# Reading a minibinder's interface with TsaE

The target is TsaE, a bacterial protein involved in making the tRNA modification threonylcarbamoyladenosine. Its site comprises an exposed strand, a loop bearing a phenylalanine, and a nearby helix with acidic and hydrophobic side chains.

Target sequence: MIQITTRSADETLELGEKIGARLIAGDLILLFGDLGAGKTCLTQGICQGVGLEKEAYIRSPTFTLINEYHAKIPIFHVDLYRLEEEAEIINLGLEEIIYSPAVTIIEWSEKLKSEKNSNEFKYGIQDRLEIHISSKNETLREFTLLPVNLSPREPSLFPLL

Starting 82-residue minibinder: HLERFAIEEPNLKLNFIIDKKIKKALLIITVFNGGKIMRVRAYLEFENPDLSPKEIAEEILSKKEYRDYIEEVYKEGLEFLR

Folding the sequences together gives this model.
Amino acid sequence: MIQITTRSADETLELGEKIGARLIAGDLILLFGDLGAGKTCLTQGICQGVGLEKEAYIRSPTFTLINEYHAKIPIFHVDLYRLEEEAEIINLGLEEIIYSPAVTIIEWSEKLKSEKNSNEFKYGIQDRLEIHISSKNETLREFTLLPVNLSPREPSLFPLL
Amino acid sequence: HLERFAIEEPNLKLNFIIDKKIKKALLIITVFNGGKIMRVRAYLEFENPDLSPKEIAEEILSKKEYRDYIEEVYKEGLEFLR
Repeated sequence: MIQITTRSADETLELGEKIGARLIAGDLILLFGDLGAGKTCLTQGICQGVGLEKEAYIRSPTFTLINEYHAKIPIFHVDLYRLEEEAEIINLGLEEIIYSPAVTIIEWSEKLKSEKNSNEFKYGIQDRLEIHISSKNETLREFTLLPVNLSPREPSLFPLL
Repeated sequence: HLERFAIEEPNLKLNFIIDKKIKKALLIITVFNGGKIMRVRAYLEFENPDLSPKEIAEEILSKKEYRDYIEEVYKEGLEFLR
């Protein structure tokens, strides 16, 4: 478990780049935090770290649930904020995306928690990087990085500091 | 049971995957530029499940809000892939 504080959007973007540089095909990143905590800014950084060109701008137009980009490996950016029904998840193909040889970043991952057990996730998700984001004030953001079932790679993620 | 309809242009492909039970279409928008691609997936609503897939796609595209969304994705996708 690693905690990191940023003081600006630029620092959050840089943090994302450092995280993204360590990711490999098949990695699943689950983002948690309130609206405005910096999830999309961090996602932009992560995508750049994976190899997306800097001129490439991450946007989430009104109805978009999944963006698919192609860098060195496929990148899926999933935003579950607008998701209303579980049947929609099935048709969306989210389970297939999660287990694909891509980097998948899911905003609003709170919606993937099991209803029966909040310590478990839907679709049998086990191997993941959780990033919990809290806003301390207008400019400070605290990121808690929790690698779950990623041994032996967990030491390689810690040098992000 | 899902029904499908597609519209294809030189730099844009729209795939409608229609679920009549929930009266929503999963729209997959693929933008092409210079051999690169970008895709998005969104849910758009329709009212009449008894129509053919083509007619349902036409109903969806008749709504200004949905046409504006698709145009925005297309324009931004071309810039993204530039």

The binder's strand 4 pairs with the target strand at Leu65 to Glu68, while its helix 2 covers target Pro61 and Phe63. All structures and binding changes here are computed, with no laboratory measurement. Each round makes substitutions in the parent, the best binder so far.

## Round 1

Q: Do K36A, V40I and Y43F, all in strand 4, improve predicted binding?

A: No, it weakens. Binder position 36 makes no steady contact either way, and Ile40 keeps valine's contacts. Without the tyrosine hydroxyl, Phe43 loses a hydrogen bond to target Glu88's backbone, one possible cost in this pose.

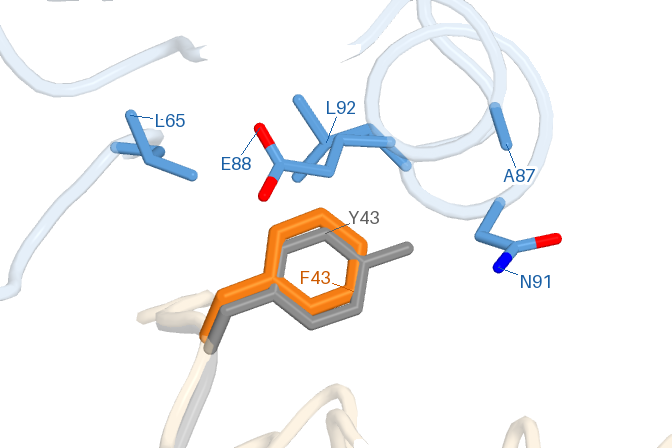
Y43F near target Leu65, Glu88 and Asn91, with the old side chain gray, the new orange and target residues blue. Each close-up shows one of several predicted models, with close polar atoms joined by dashes; the text goes by what most predictions agree on, which may be fewer bonds.

## Round 2

Q: How would binding shift with R39H in strand 4 and Y66W and E72P in helix 2?

A: It is predicted to weaken sharply, with no reliable pose. Histidine is a poor replacement for binder Arg39's salt bridge to target Glu68, and proline may disrupt the helix covering target Pro61.

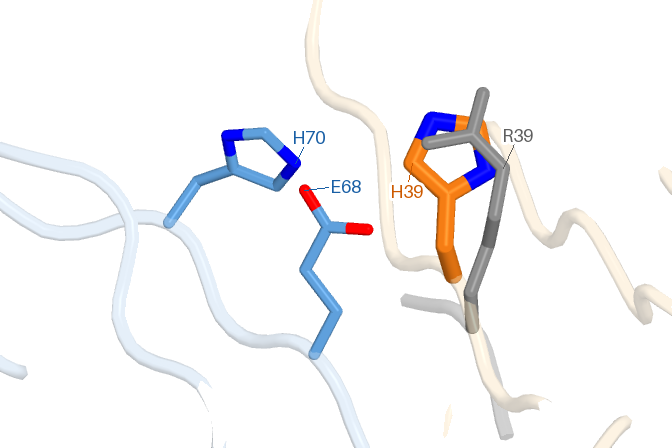
R39H near target Glu68 and His70.

## Round 3

Q: Are Y43W in strand 4 and E72R and F80P in helix 2 harmful or helpful?

A: Very harmful, the prediction says. The binder shifts, with Trp43 moving to target Ala87, Ile89 and Ile90 and Arg72 only grazing Arg59. Pro80 gives up phenylalanine's packing against target Leu52, Ala56 and Tyr69.

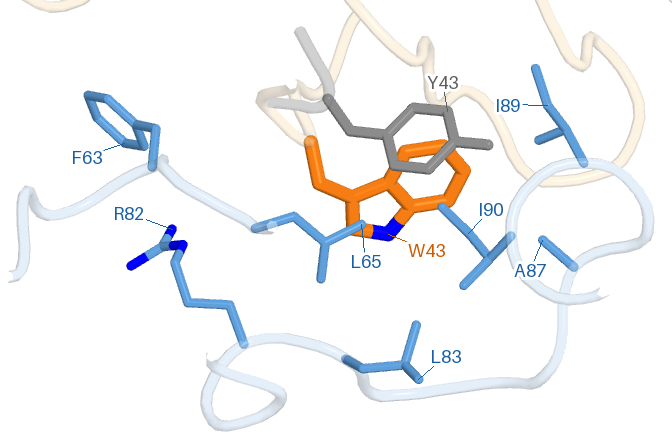
Y43W near target Phe63, Ala87, Ile89 and Ile90.

## Round 4

Q: True or false: with Y69T, E72Y and F80W in helix 2, the variant binds about as well as its parent?

A: False; predicted binding is weaker. Binder Trp80 adds contacts with target Lys54 and Glu55, but Tyr72 leaves Pro61 for Ile58. The short Thr69 loses tyrosine's packing on target Pro61 and hydrogen bond to Thr64, which may outweigh the gains.

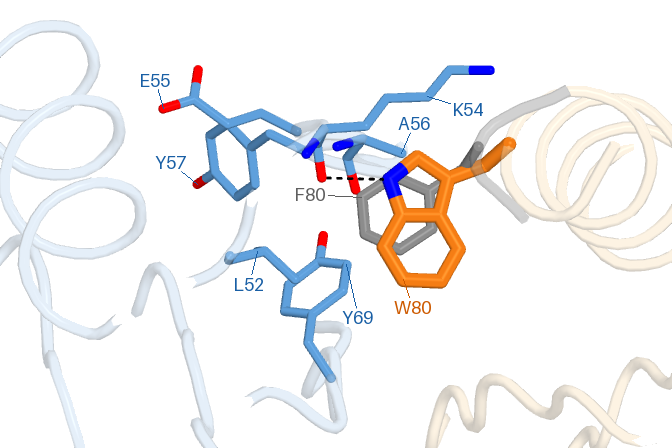
F80W near target Leu52, Lys54, Ala56 and Tyr69.

## Round 5

Q: With R41Y and Y43F in strand 4 and E76L in helix 2, is binding increased, decreased or unchanged?

A: Increased, as modelled, and this becomes the parent. The pose shifts, but binder Tyr41 retains the backbone pairing with target Leu65 and Ile66. Phe43 bonds backbone to backbone with target Phe63 and packs against Ala87 and Ile90, while Leu76 trades a salt bridge to Arg59 for contact with Ile58. More hydrophobic burial may explain the gain. Y43F also appears in round 1, so its value may depend on its partners.

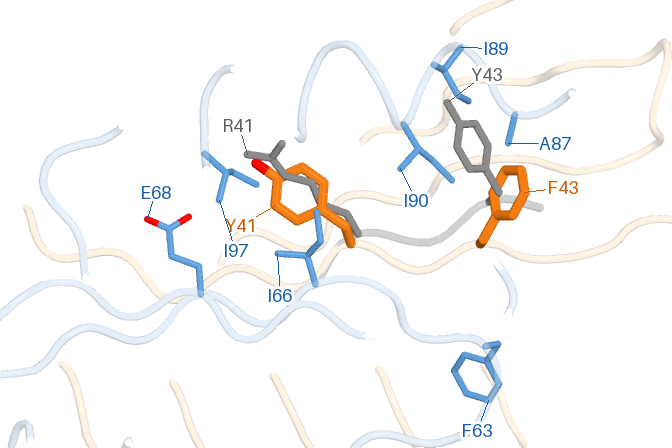
R41Y and Y43F near target Phe63, Ile66, Ala87 and Ile90.

## Round 6

Q: Does I37T, in strand 4, improve predicted binding?

A: No, it falls steeply. Binder Ile37 only brushes target Tyr69 and His70, and the more polar threonine still brushes His70. Binder Val40 and Ala42 lose touch with target Thr64, but these changes hardly explain so large a drop.

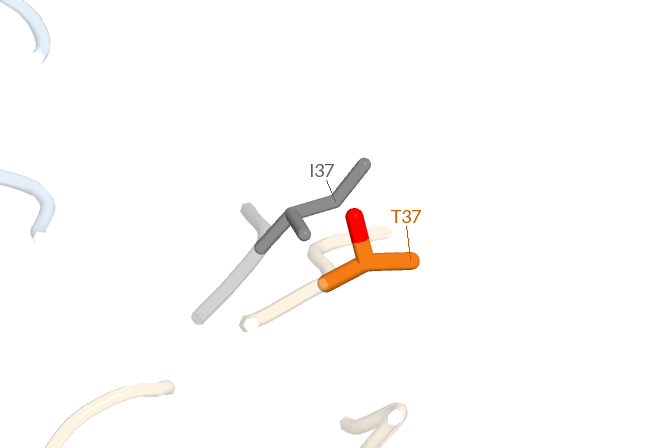
I37T, with no target residue near enough to draw.

## Round 7

Q: How would binding shift with K36P, V40F and A42R in strand 4?

A: It is expected to weaken greatly. Binder Pro36 loses target His70, while Phe40 reaches Pro61 and Arg42 bonds to Thr62's backbone. The added bulk may force the accompanying shift, which breaks binder Phe43's backbone bond to target Phe63.

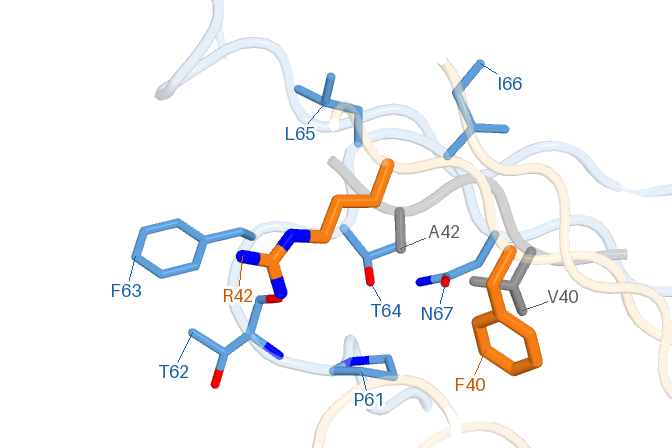
V40F and A42R near target Pro61, Thr62, Phe63 and Thr64.

## Round 8

Q: Is Y66R, in helix 2, harmful or helpful?

A: Harmful to predicted binding. Both side chains touch target Phe63, so no lost contact explains it. A flexible, charged arginine may suit that aromatic neighbour less well than a ring does.

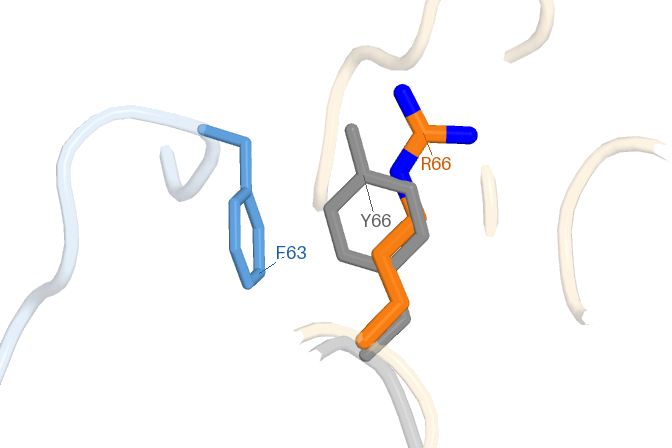
Y66R beside target Phe63.

## Round 9

Q: True or false: with L2F in a loop and A42M and F43L in strand 4, the variant binds about as well as its parent?

A: True in the prediction, and the parent stays. Binder Phe2 adds target Glu88, and Met42 moves from Thr64 to Phe63. Leu43 loses target Ala87 but keeps Ile90 and the backbone bond, so these hydrophobic swaps seem to balance.

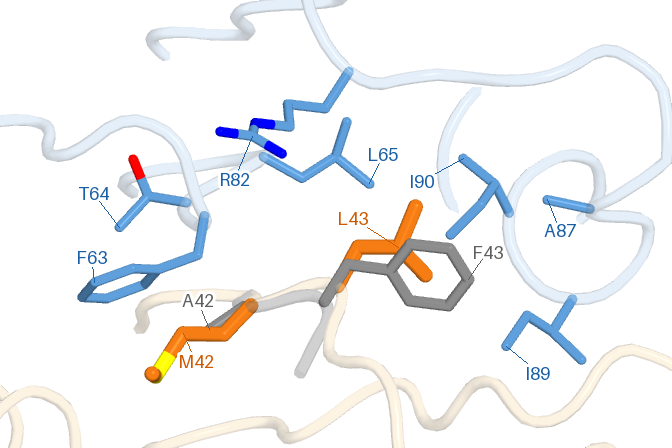
F43L and A42M near target Phe63, Thr64 and Ile90.

## Round 10

Q: With Y66H in helix 2, is binding increased, decreased or unchanged?

A: Predicted binding is increased, and His66 is carried forward. It packs against target Phe63 as tyrosine does. The smaller ring may let neighbours settle, since binder Tyr41 gains a hydrogen bond to target Glu68 and binder Tyr69 one to Thr64.

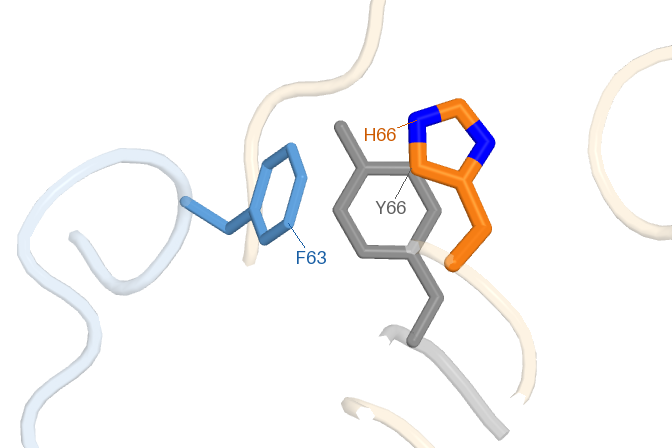
Y66H beside target Phe63.

## Round 11

Q: Do I22F in a loop, A42E in strand 4 and F80W in helix 2 improve predicted binding?

A: No, it drops sharply, and the pose is uncertain. Binder Glu42 would put a charge against target Phe63, while the larger rings may crowd target Ala87 and the patch around Leu52.

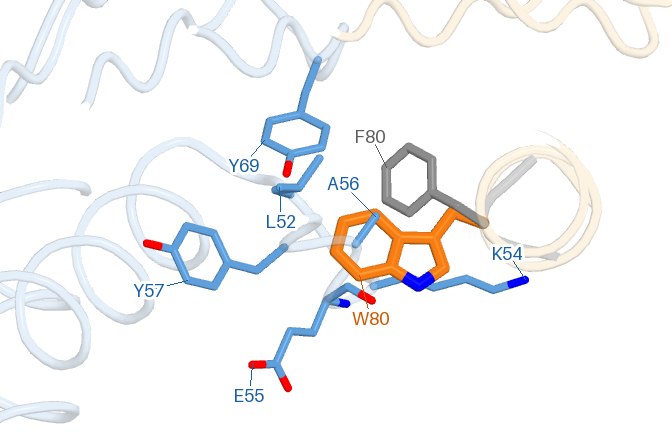
F80W, laid onto the parent's pose, near target Leu52, Ala56 and Tyr69.

## Round 12

Q: How would binding shift with L26F in strand 3, F43Y in strand 4 and R82M at the C-terminus?

A: It is predicted to weaken greatly, leaving no trustworthy pose. Binder Leu26 and Phe43 both pack against target Ile89 in the parent, so enlarging both may overfill that space. Arg82's bond to target Lys54 involves backbone, making its replacement harder to judge.

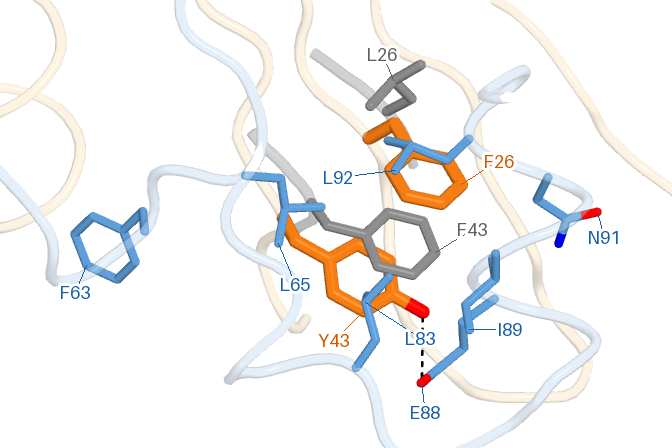
F43Y and L26F near target Phe63, Leu65 and Ile89.

## Round 13

Q: Are Y41F and F43M in strand 4 and G77P in helix 2 harmful or helpful?

A: Strongly harmful, as modelled. Binder Phe41 lacks the hydroxyl that bonds to target Glu68, and Met43 leaves Ala87, Ile89 and Ile90 for Leu65. Pro77 may distort the helix: the pose shifts, and binder Phe80 loses target Leu52.

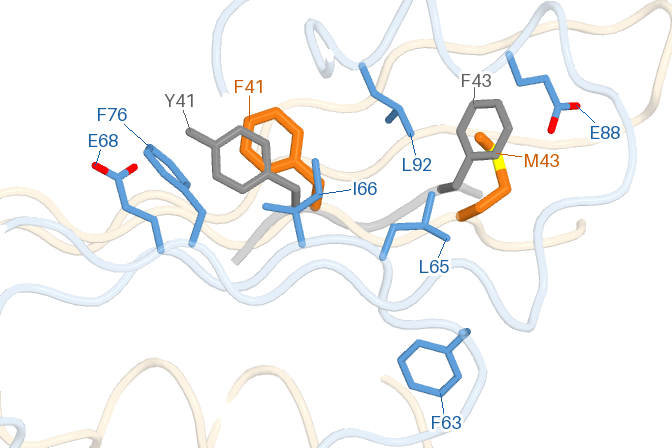
Y41F and F43M near target Leu65, Ile66 and Glu68.

## Round 14

Q: True or false: with A42S in strand 4, the variant binds about as well as its parent?

A: False; predicted binding is far weaker, with no dependable pose. Binder Ala42 packs against target Phe63, and an added hydroxyl is too small a change to explain this readily.

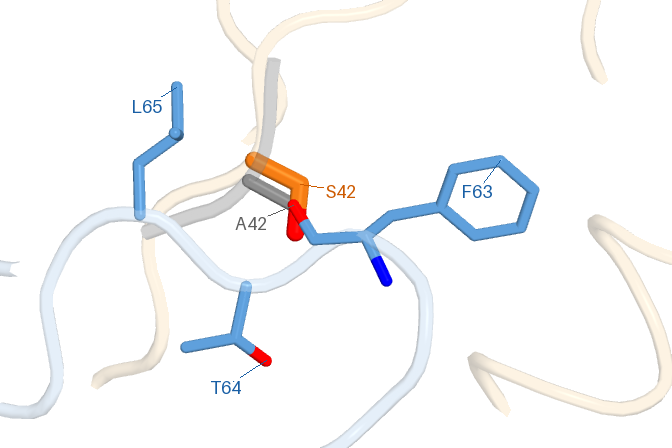
A42S near target Phe63, Thr64 and Leu65.

## Round 15

Q: With A42S and E45K in strand 4 and H66Y in helix 2, is binding increased, decreased or unchanged?

A: Increased in the prediction, giving a new parent. Binder Lys45 forms a salt bridge to target Glu84, where glutamate made no steady contact. The pose shifts, binder Asp19 regains its bond to target Asn91, and Ser42 and Tyr66 both pack against target Phe63. Charge pairing is a plausible cause, though not isolated. Serine fares badly alone and tyrosine reverses round 10, so context evidently matters.

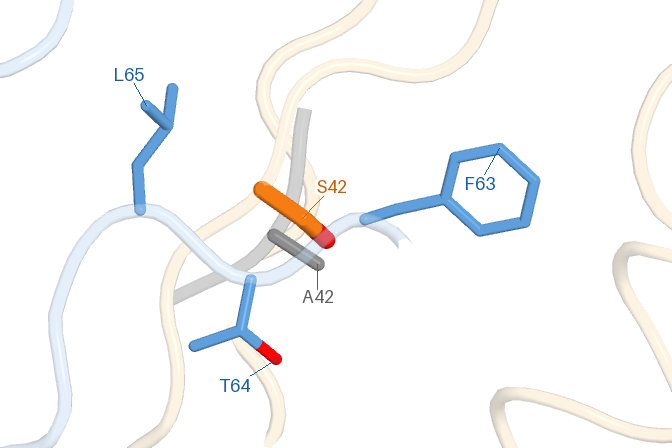
A42S near target Phe63, Thr64 and Leu65.

## Round 16

Q: Do L26E in strand 3 and E65D and E72H in helix 2 improve predicted binding?

A: No, it is much weaker, and no pose is convincing. Binder Glu26 would bring a charge to hydrophobic target Leu92. The other substitutions may disturb packing against target Phe63 and Pro61.

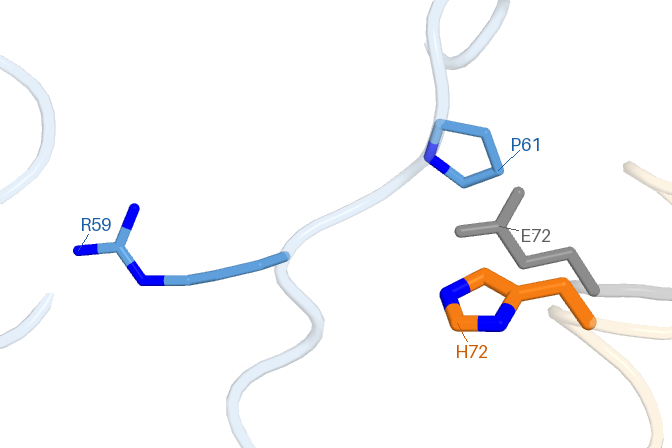
E72H near target Arg59 and Pro61.

## Round 17

Q: How would binding shift with K24R and L26W in strand 3 and E65K in helix 2?

A: It is expected to weaken markedly. Despite its positive charge, binder Arg24 loses lysine's salt bridges to target Glu84, Glu85 and Glu88. Bulky Trp26, now touching target Leu65 as well as Leu92, may hold it away. Binder Lys65 still packs against target Phe63.

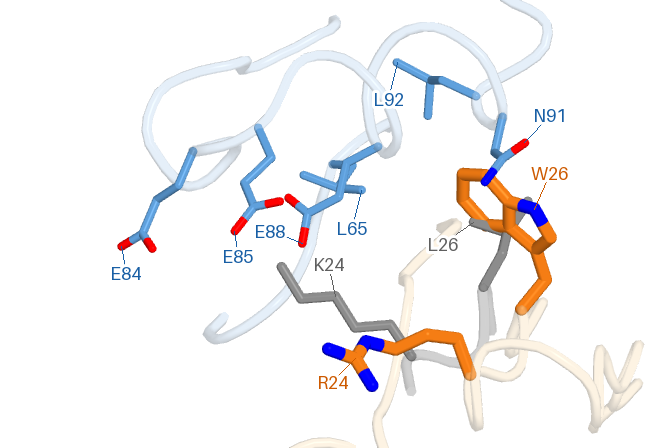
L26W and K24R near target Leu65, Glu84, Glu88 and Leu92.

## Round 18

Q: Are Y41F and S42M in strand 4 and E65D in helix 2 harmful or helpful?

A: Very harmful to predicted binding, with the pose in doubt. Binder Phe41 cannot keep tyrosine's hydrogen bond to target Glu68, and the other substitutions alter packing around target Phe63. Methionine is tolerated at 42 in round 9, so its size alone is a poor explanation.

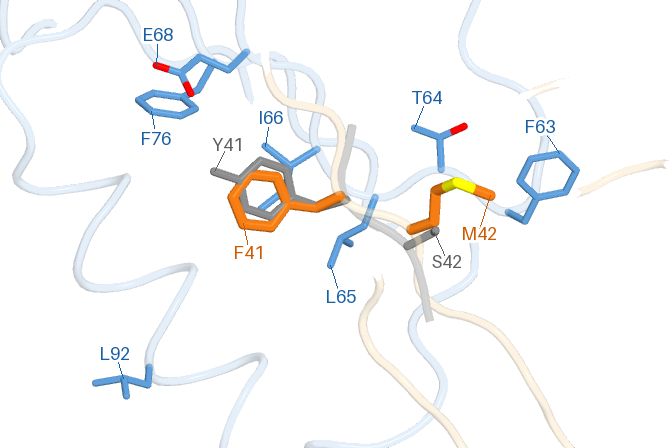
Y41F and S42M near target Phe63, Ile66 and Glu68.

## What TsaE wants from a binder

The best design comes from round 15 and carries R41Y, A42S, Y43F, E45K and E76L. Its modelled interface is confident, and its predicted binding is far better than the starting design's.

Final sequence: HLERFAIEEPNLKLNFIIDKKIKKALLIITVFNGGKIMRVYSFLKFENPDLSPKEIAEEILSKKEYRDYIEEVYKLGLEFLR

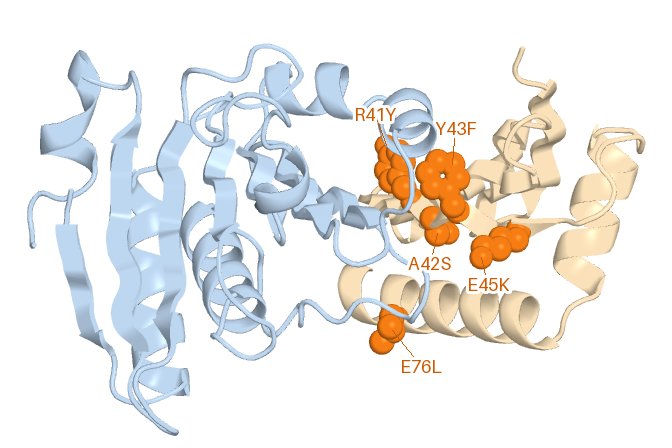
The final complex, with the target pale blue, the binder pale orange and side chains that differ from the start as orange spheres.

The predictions favor a strand paired with target Leu65, Ile66 and Glu68, with binder Arg39 and Tyr41 also gripping Glu68 through their side chains. They favor keeping Ile37, and hydrophobic residues at binder positions 26 and 43 against target Leu92. Lysines at 24 and 45 complement the target's acidic patch.

Around target Phe63, they favor a small residue at binder position 42 and a histidine or tyrosine ring at 66, depending on context. Binder Tyr69 and Leu76 cover target Pro61, while Phe80 rests on Leu52, Ala56 and Tyr69.

They disfavor prolines in helix 2, charges at 26 or 42, larger rings at 26, and losing Tyr41's hydroxyl, although these warnings all come from substitutions made in combination.